A methionine in a surface loop, with two tryptophans nearby, marks this site on the target, a DUF3830 domain-containing protein from Pseudomonadota. The binder is a nanobody, numbered sequentially rather than by an antibody scheme. All structures and binding effects are computed, not measured, and could be mistaken.

Target sequence: MTRFITVKEEKSALTARFQLLDKEAPRHAEMLWRIAQQGGDHGAIHAMWTGPEISCPVVGDSLPQGAVLDLPPENATSFPDMGEIATVFAPKGTWKGAPDADFFDIGIFYGPGGRMLMPMGWIMGSVCARVVPEDLAALREGCGAIRRNGSCRLTFEATSRN

Starting nanobody: EVQLVESGGGLVQPGGSLTLSCAASGSTSDIYIMAWYRQAPGKKRELVAEINDGGRAYYMDSVKGRFTISRDNAKNSVYLQMNSLRAEDTAVYYCAAGSRKSYLFAPHHWGQGTLVTVSS

Here is the predicted structure of the unmutated complex.
């Protein structure tokens, strides 16, 4: 069974399918899958420090009920490639100024030069999904439009194939 | 508890080569990333190269094509092959590692450093 999520944004007309990397990043891929199954939309911003990234944090009670919250780094890198989703899990209180809640950031990298250097230091993203090749152009175009707006609302749709 | 020990630093002429080694000991099953950083006098520490436990590597632009990072997971060791060395590569080189117990920040274990001097 191969699992996919479709990332959508209305204003930019972004629609791009990502294959979950269930073998490489099983816990991070499962959290992303459950967020997509949960439905709804999520606030996101174009990143200020990491380069060509749309950052979509899912925080506290917005996380799926009953989800496993032991998400150490998997298939991790500080340098996500174009077309990768790199996710970051941080338990409550991981750094000064962090949200007062568990934190799962969905980082969508749509261009070259992704580097996860934040003001507080280098961080690692778990590469848990990769854009299907046919959708890469749509991803770049849609995320470029989101970059011009600075922020957006993302939806995620879960699908699977045999 | 992770301890990192670097070796292989020294004096080398411009255009020369040097191999740095770093061995990790202690609770090494938690290490998911290893890296080399360097710090020249009066400069801030900068990432040179990193490699994850699956072999995915990254290099800073100024060393691409000259430096190669490699990792032996069985020996819990990371290496930096430095070729075509230049005077601006002179620095203290630090081995660094990230543990799965640190969910966010990597690296957070550091060696004591090994000096590389490139001079004629």
């Amino acid at each position: 069974m191969t699992r996919f999520i479709t990332v959508k944004e209305e204003k930019s007309a972004l629609t791009a399918r990502f294959q979950l990397l269930d073998k490489e990043a099983p816990r991070h891929a499962e959290m992303l899958w459950r967020i997509a199954q949960q439905g709804g939309d999520h606030g996101a911003i174009h990143a200020m420090w990491t380069g060509p990234e749309i950052s979509c944090p899912v925080v506290g009670d917005s996380l799926p009920q009953g989800a496993v919250l032991d998400l150490p780094p998997e298939n991790a890198t500080s340098f996500p490639d174009m077309g990768e989703i790199a996710t970051v899990f941080a338990p409550k209180g991981t750094w000064k100024g962090a949200p007062d809640a568990d934190f799962f950031d969905i980082g969508i990298f749509y261009g070259p030069g992704g580097r996860m250097l934040m003001p507080m230091g280098w961080i690692m993203g778990s590469v848990c999904a990769r854009v299907v090749p046919e959708d890469l152009a749509a991803l770049r175009e849609g995320c470029g439009a989101i970059r011009r707006n600075g922020s957006c609302r993302l939806t995620f749709e879960a699908t699977s194939r045999n | 508890e992770v301890q990192l020990v670097e070796s292989g630093g020294g004096l080398v002429q411009p255009g020369g080569s040097l191999t740095l080694s770093c061995a990790a000991s202690g609770s090494t099953s938690d290490i998911y990333i290893m890296a080399w950083y360097r710090q020249a006098p009066g400069k801030k520490r900068e990432l040179v190269a990193e490699i994850n436990d699956g072999g995915r590597a990254y290099y800073m632009d100024s060393v691409k094509g000259r430096f190669t990072i490699s990792r032996d997971n069985a020996k819990n060791s990371v290496y930096l092959q430095m070729n075509s060395l230049r005077a601006e590569d002179t620095a203290v080189y630090y081995c660094a590692a990230g543990s799965r117990k640190s969910y966010l920040f990597a690296p957070h274990h550091w060696g004591q450093g090994t000096l590389v001097t490139v001079s004629s």

That methionine is target Met124. In the starting nanobody, our first working design, CDR1 and CDR3 both rest against it, while CDR2 hydrogen-bonds to the target loop spanning Ala76 to Phe79.

Trial 1. Should the binder take Ser29Asp, Ile33Val, Asn52Thr and Ala106Gly, predicted recognition deteriorates sharply. No reliable pose emerges. Trimming Ile33 and Ala106 may uncover target Met124, and threonine may miss Asn52's bond to target Ala76, but the causes cannot be separated.

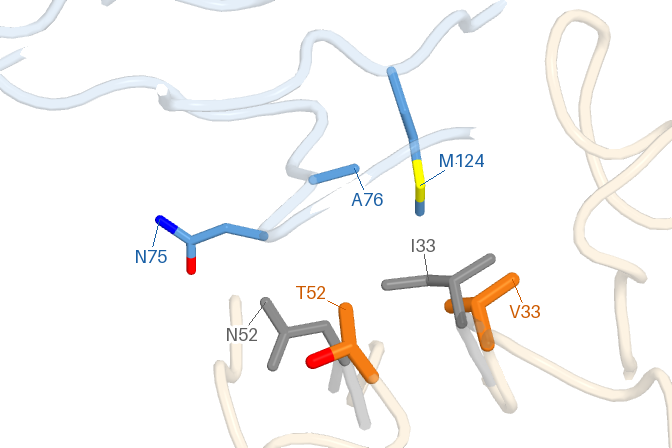
Asn52Thr and Ile33Val, old side chains gray and new ones orange, with target Asn75, Ala76 and Met124 in blue. These views use one predicted model apiece and draw its polar contacts as dashes; a bond that most other predictions lack is treated as absent in the text.

Trial 2. If we introduce Ile33Leu and Gly98Phe, we expect tighter binding. Leucine keeps isoleucine's contact with target Met124, and phenylalanine adds one that glycine lacked, possibly burying more of that nonpolar side chain. Both changes enter the working design.

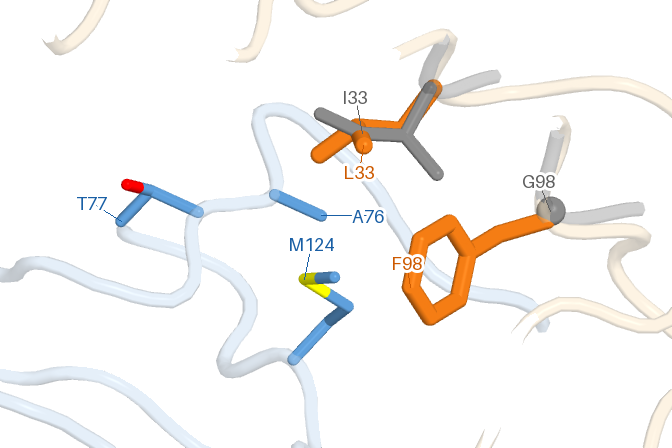
Ile33Leu and Gly98Phe with target Ala76, Thr77 and Met124.

Trial 3. Following Glu50Arg and Tyr103Leu, modelled binding is greatly reduced. The pose is uncertain. Binder Tyr103 only grazes the target beforehand, so suspicion falls on replacing Glu50, which hydrogen-bonds to target Thr77 and Ser78, with a longer, positive residue.

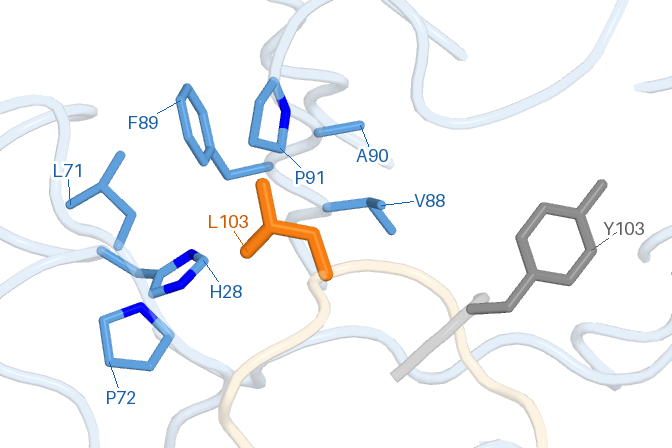
Tyr103Leu, laid onto the earlier pose, with target Leu71, Pro72, Phe89 and Pro91.

Trial 4. With Leu33Ile, Phe98Leu, Leu104Pro and Phe105Trp in place, the nanobody is predicted to bind far better. Ile33 reaches target Ala76 and Thr77 as well as Met124, while Leu98 makes little contact. Pro104 stays against target Thr94 and Trp95 and regains a backbone hydrogen bond with Met124. Trp105 lays a larger ring on target Trp95, Met120 and Ile123. A stiffer, better-filled CDR3 may contribute, though no change is isolated. All four carry forward.

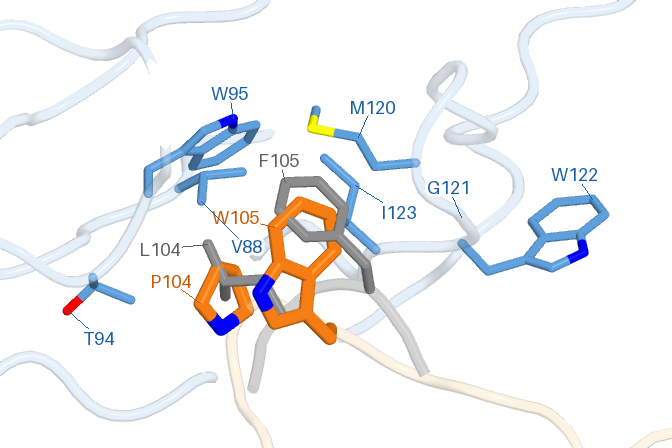
Leu104Pro and Phe105Trp with target Val88, Thr94, Trp95, Met120 and Ile123.

Trial 5. Should Asn52Gly be made, predicted recognition continues about unaltered. Hydrogen bonds to target Asn75 and Ala76 go, but binder Asp53 picks up the Ala76 backbone, perhaps compensating. The working design keeps Asn52.

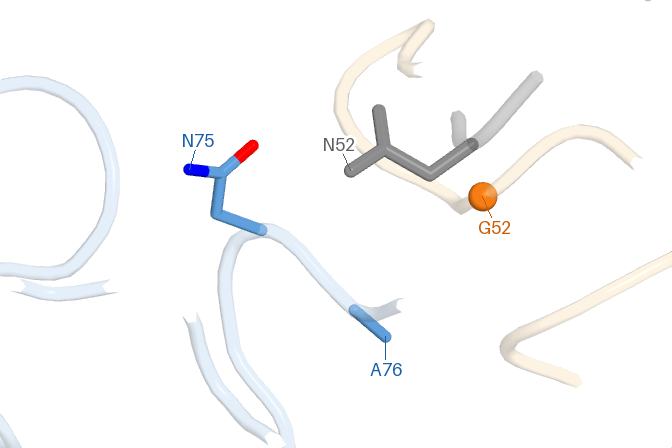
Asn52Gly with target Asn75 and Ala76.

Trial 6. If we introduce Asn52Glu and Arg56Asp, we expect much looser binding. The complex cannot be placed reliably. Binder Arg56 forms a salt bridge with target Glu84, so aspartate probably turns attraction into repulsion, with another acid added nearby.

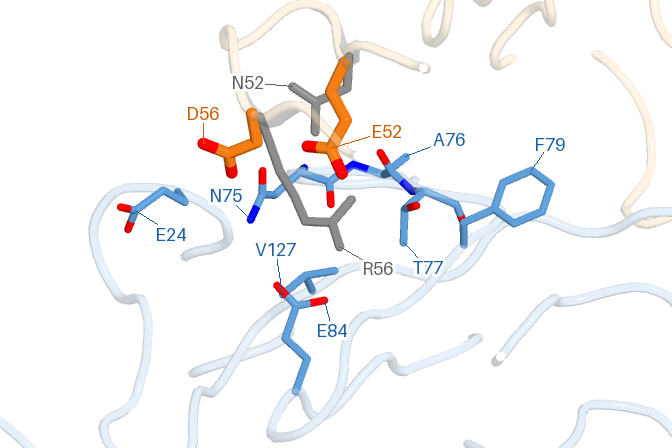
Arg56Asp and Asn52Glu, laid onto the earlier pose, with target Asn75, Thr77 and Glu84.

Trial 7. Following Tyr32Ile, Glu50Met, Ala106Leu and His108Phe, computed binding falls steeply. No dependable pose results. Methionine cannot reproduce Glu50's hydrogen bond to target Thr77, and leucine may crowd the spot where Ala106 pairs with the backbone of target Trp122.

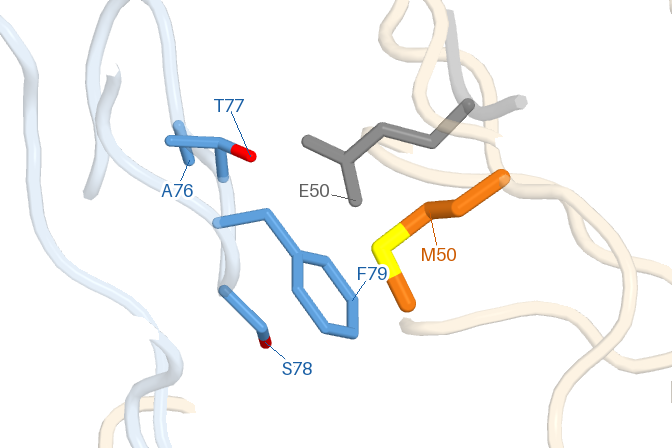
Glu50Met with target Ala76, Thr77, Ser78 and Phe79.

Trial 8. With Asp53Ser, Pro104Ile, Trp105Phe and His108Tyr in place, predicted binding is far worse. Ile104 retains nonpolar contacts but lacks proline's backbone bond to target Met124, and Tyr108 largely withdraws from target Trp122. Phe105 keeps tryptophan's partners, and position 53 stays out of contact. Nonpolar contact alone seems insufficient for CDR3.

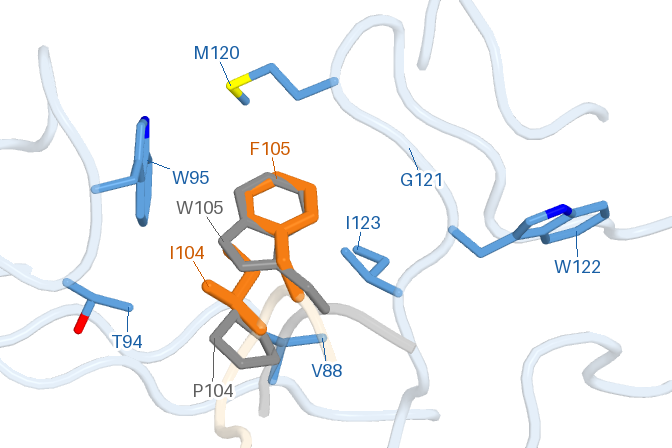
Pro104Ile and Trp105Phe with target Val88, Thr94, Trp95, Met120 and Ile123.

Trial 9. Should Ile33Leu, Arg56Leu, Ser99Gly and Tyr103Val be made, modelled recognition deteriorates severely. The pose is unresolved. Leucine cannot supply Arg56's salt bridge, and valine is probably too short to span target Pro73, Phe89 and Met124 as Tyr103 does.

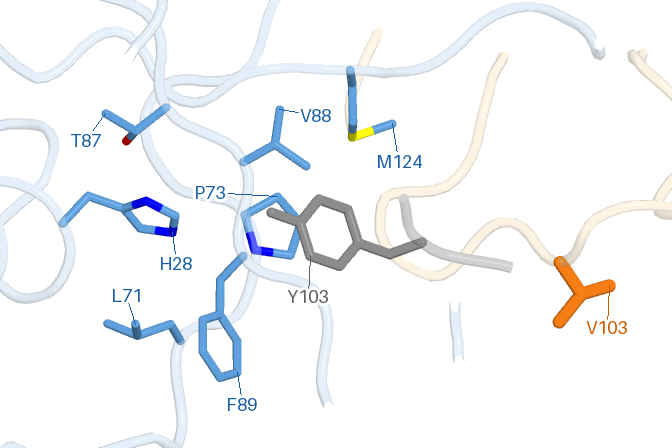
Tyr103Val, laid onto the earlier pose, with target Pro73, Phe89 and Met124.

Trial 10. If we introduce Ile33Val, Pro104Leu, Ala106Gly and His108Tyr, we expect far looser binding. Val33 loses target Ala76 and Thr77, and Tyr108 leaves target Trp122. The backbone bonds from positions 104 and 106 to target Met124 and Trp122 also vanish, perhaps because CDR3 becomes more flexible.

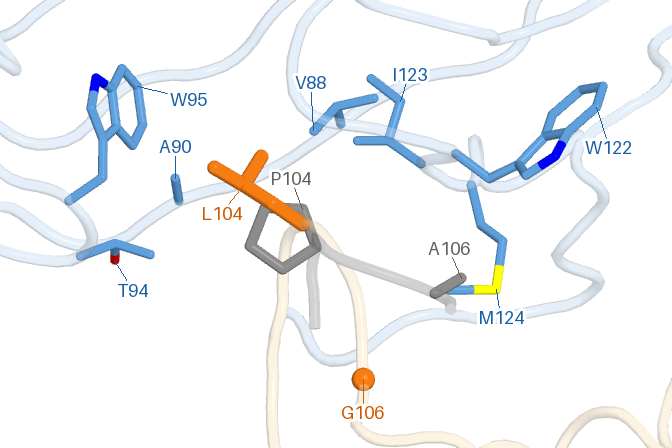
Pro104Leu and Ala106Gly with target Thr94, Trp95, Trp122 and Met124.

Trial 11. Following Glu50Asp, predicted binding is greatly reduced. Aspartate keeps the charge but is one carbon shorter, losing the hydrogen bond to target Thr77 and only brushing Phe79. Reach appears to matter here.

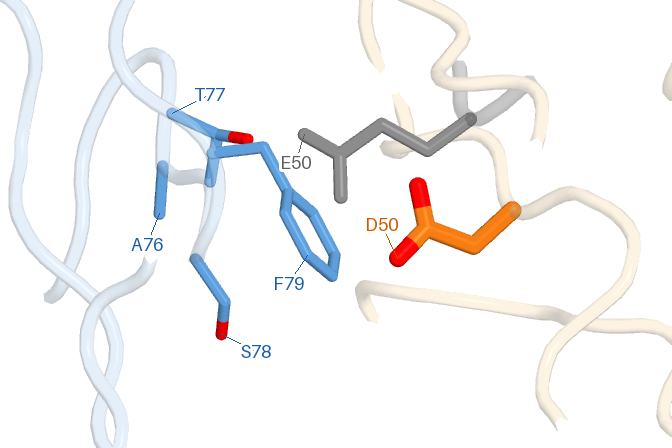
Glu50Asp with target Ala76, Thr77, Ser78 and Phe79.

Trial 12. With Tyr32Phe, Gly54Glu, Pro104Tyr and Trp105Arg in place, the nanobody is predicted to bind worse. CDR3 seems to slip by one residue: Tyr104 takes tryptophan's place on target Trp95, Met120 and Ile123, while Arg105 bonds to the backbone of target Trp122. Phe32 and Ile33 lose target Met124, and Glu54's new contacts with target Glu24 and Asn75 apparently do not compensate.

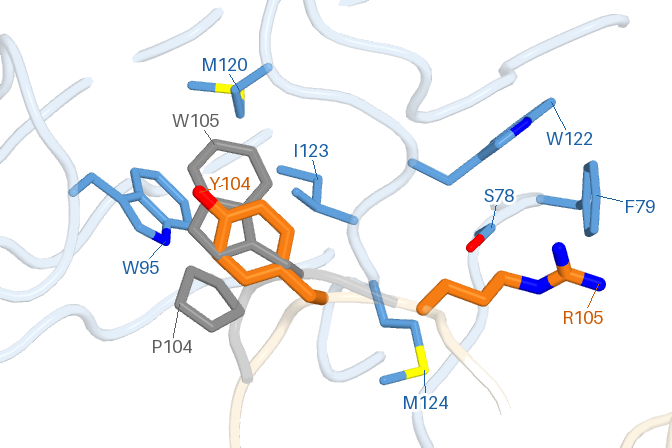
Pro104Tyr and Trp105Arg with target Trp95, Met120, Trp122, Ile123 and Met124.

Trial 13. Should Arg56Lys be made, computed recognition deteriorates sharply. No trustworthy pose remains. Charge alone seems inadequate, probably because lysine's single amine cannot engage target Thr77, Glu84 and the Phe79 backbone together as arginine's broad guanidinium group can.

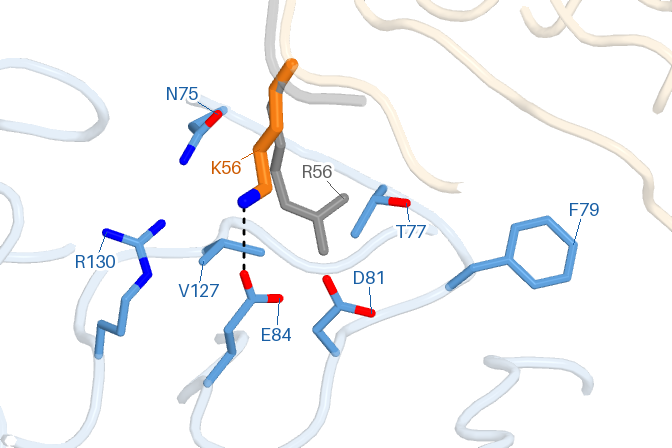
Arg56Lys with target Thr77, Phe79, Asp81, Glu84 and Val127.

Trial 14. If we introduce Ile33Phe and Trp105Val, we expect much looser binding. Valine gives up tryptophan's contacts with target Trp95 and Ile123, likely leaving that patch underfilled. Phe33 keeps target Met124 but loses Ala76 and Thr77.

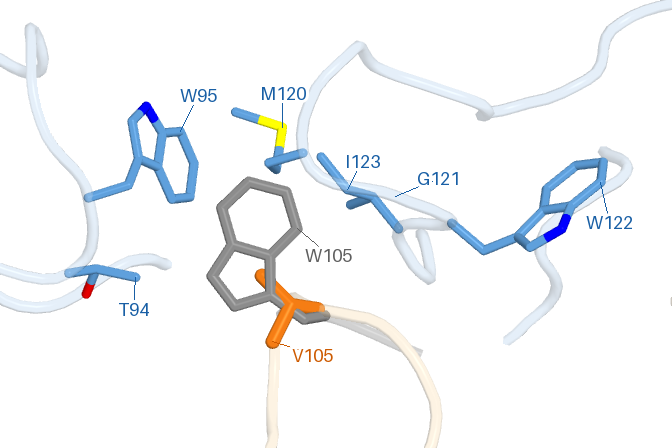
Trp105Val with target Trp95, Met120, Trp122 and Ile123.

Trial 15. Following Ile33Asn and Tyr58Asn, modelled binding drops steeply. Asn33 loses target Ala76 and Thr77 and sets a polar amide beside Met124. Asn58 gains a hydrogen bond to target Thr77, but probably covers Phe79 less well than tyrosine's ring.

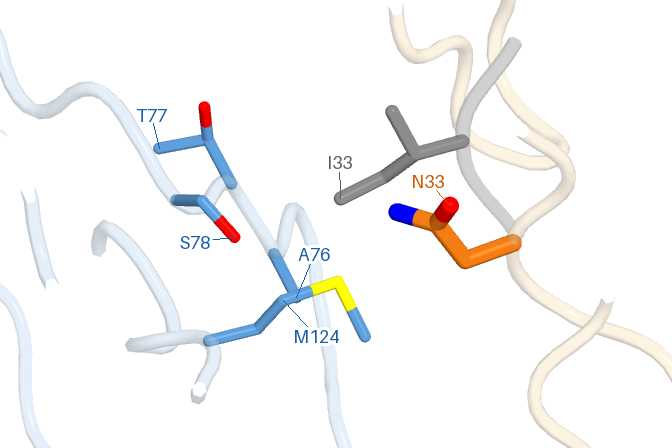
Ile33Asn with target Ala76, Thr77, Ser78 and Met124.

Trial 16. With Tyr32Leu in place, the nanobody is predicted to bind better. Leucine keeps target Pro73 and Met124 and adds Ala76, suggesting that a compact, branched side chain fits this nonpolar corner more closely. The change joins the working design.

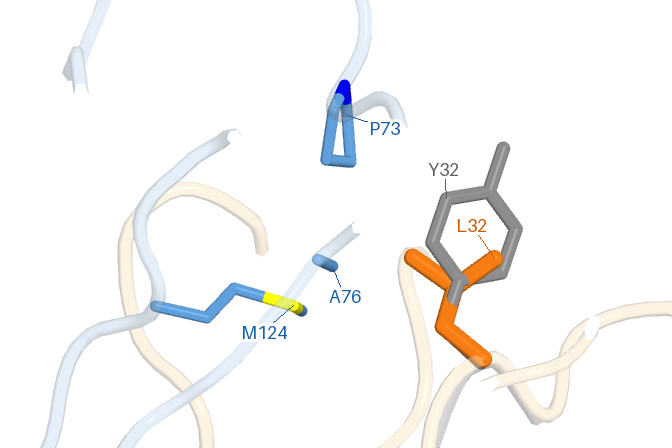
Tyr32Leu with target Pro73, Ala76 and Met124.

Trial 17. Should Leu32Gly, Arg56Tyr, Tyr103Gln and Pro104Glu be made, predicted recognition deteriorates severely. Without a credible pose, the causes are conjecture: the changes remove two side chains covering target Met124, forfeit the salt bridge to target Glu84 and bring a charge toward target Trp95.

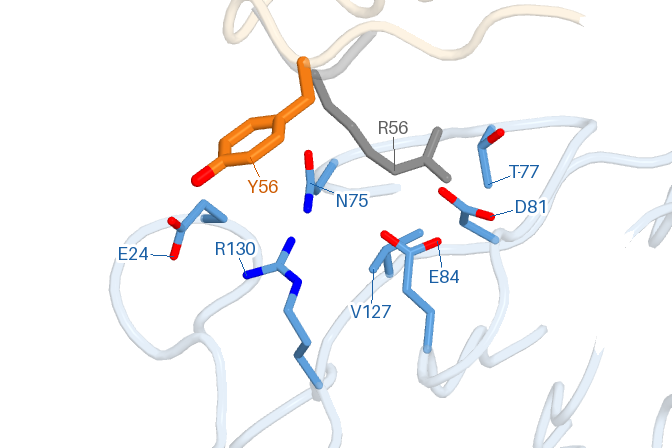
Arg56Tyr, laid onto the earlier pose, with target Thr77, Asp81, Glu84 and Val127.

The best design overall comes from trial 16. It differs from the start by Tyr32Leu, Gly98Leu, Leu104Pro and Phe105Trp, and is predicted to bind far better, with a confidently modelled interface.

Final nanobody: EVQLVESGGGLVQPGGSLTLSCAASGSTSDILIMAWYRQAPGKKRELVAEINDGGRAYYMDSVKGRFTISRDNAKNSVYLQMNSLRAEDTAVYYCAALSRKSYPWAPHHWGQGTLVTVSS

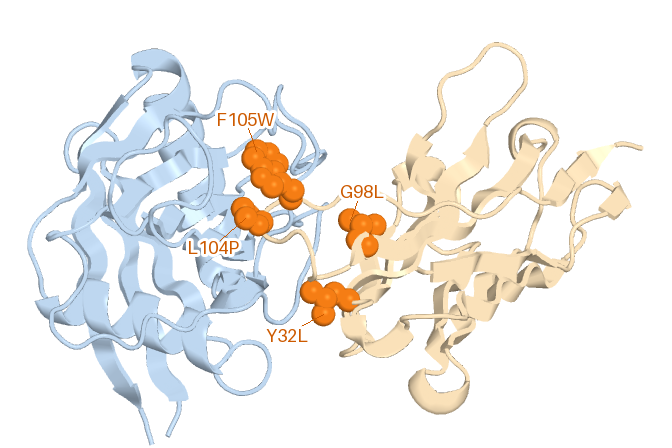
The final complex, target pale blue and binder pale orange, with side chains that differ from the start as orange spheres.

The predictions favor a binder that surrounds target Met124 with nonpolar surface, using Leu32, Ile33 and the ring of Tyr103. In CDR3 they favor Pro104 and a bulky Trp105 against target Trp95, with a small Ala106, an arrangement that allows backbone bonds to target Met124 and Trp122. Of these preferences, only Leu32 rests on a single change.

On the polar side, they favor binder Glu50 reaching target Thr77 and binder Arg56 bridging to target Glu84, while binder position 52 tolerates glycine. They argue against replacing Glu50 or Arg56 with even a like-charged residue and, less certainly, against shrinking position 105 or putting polar or charged side chains at 33, 104 and 105.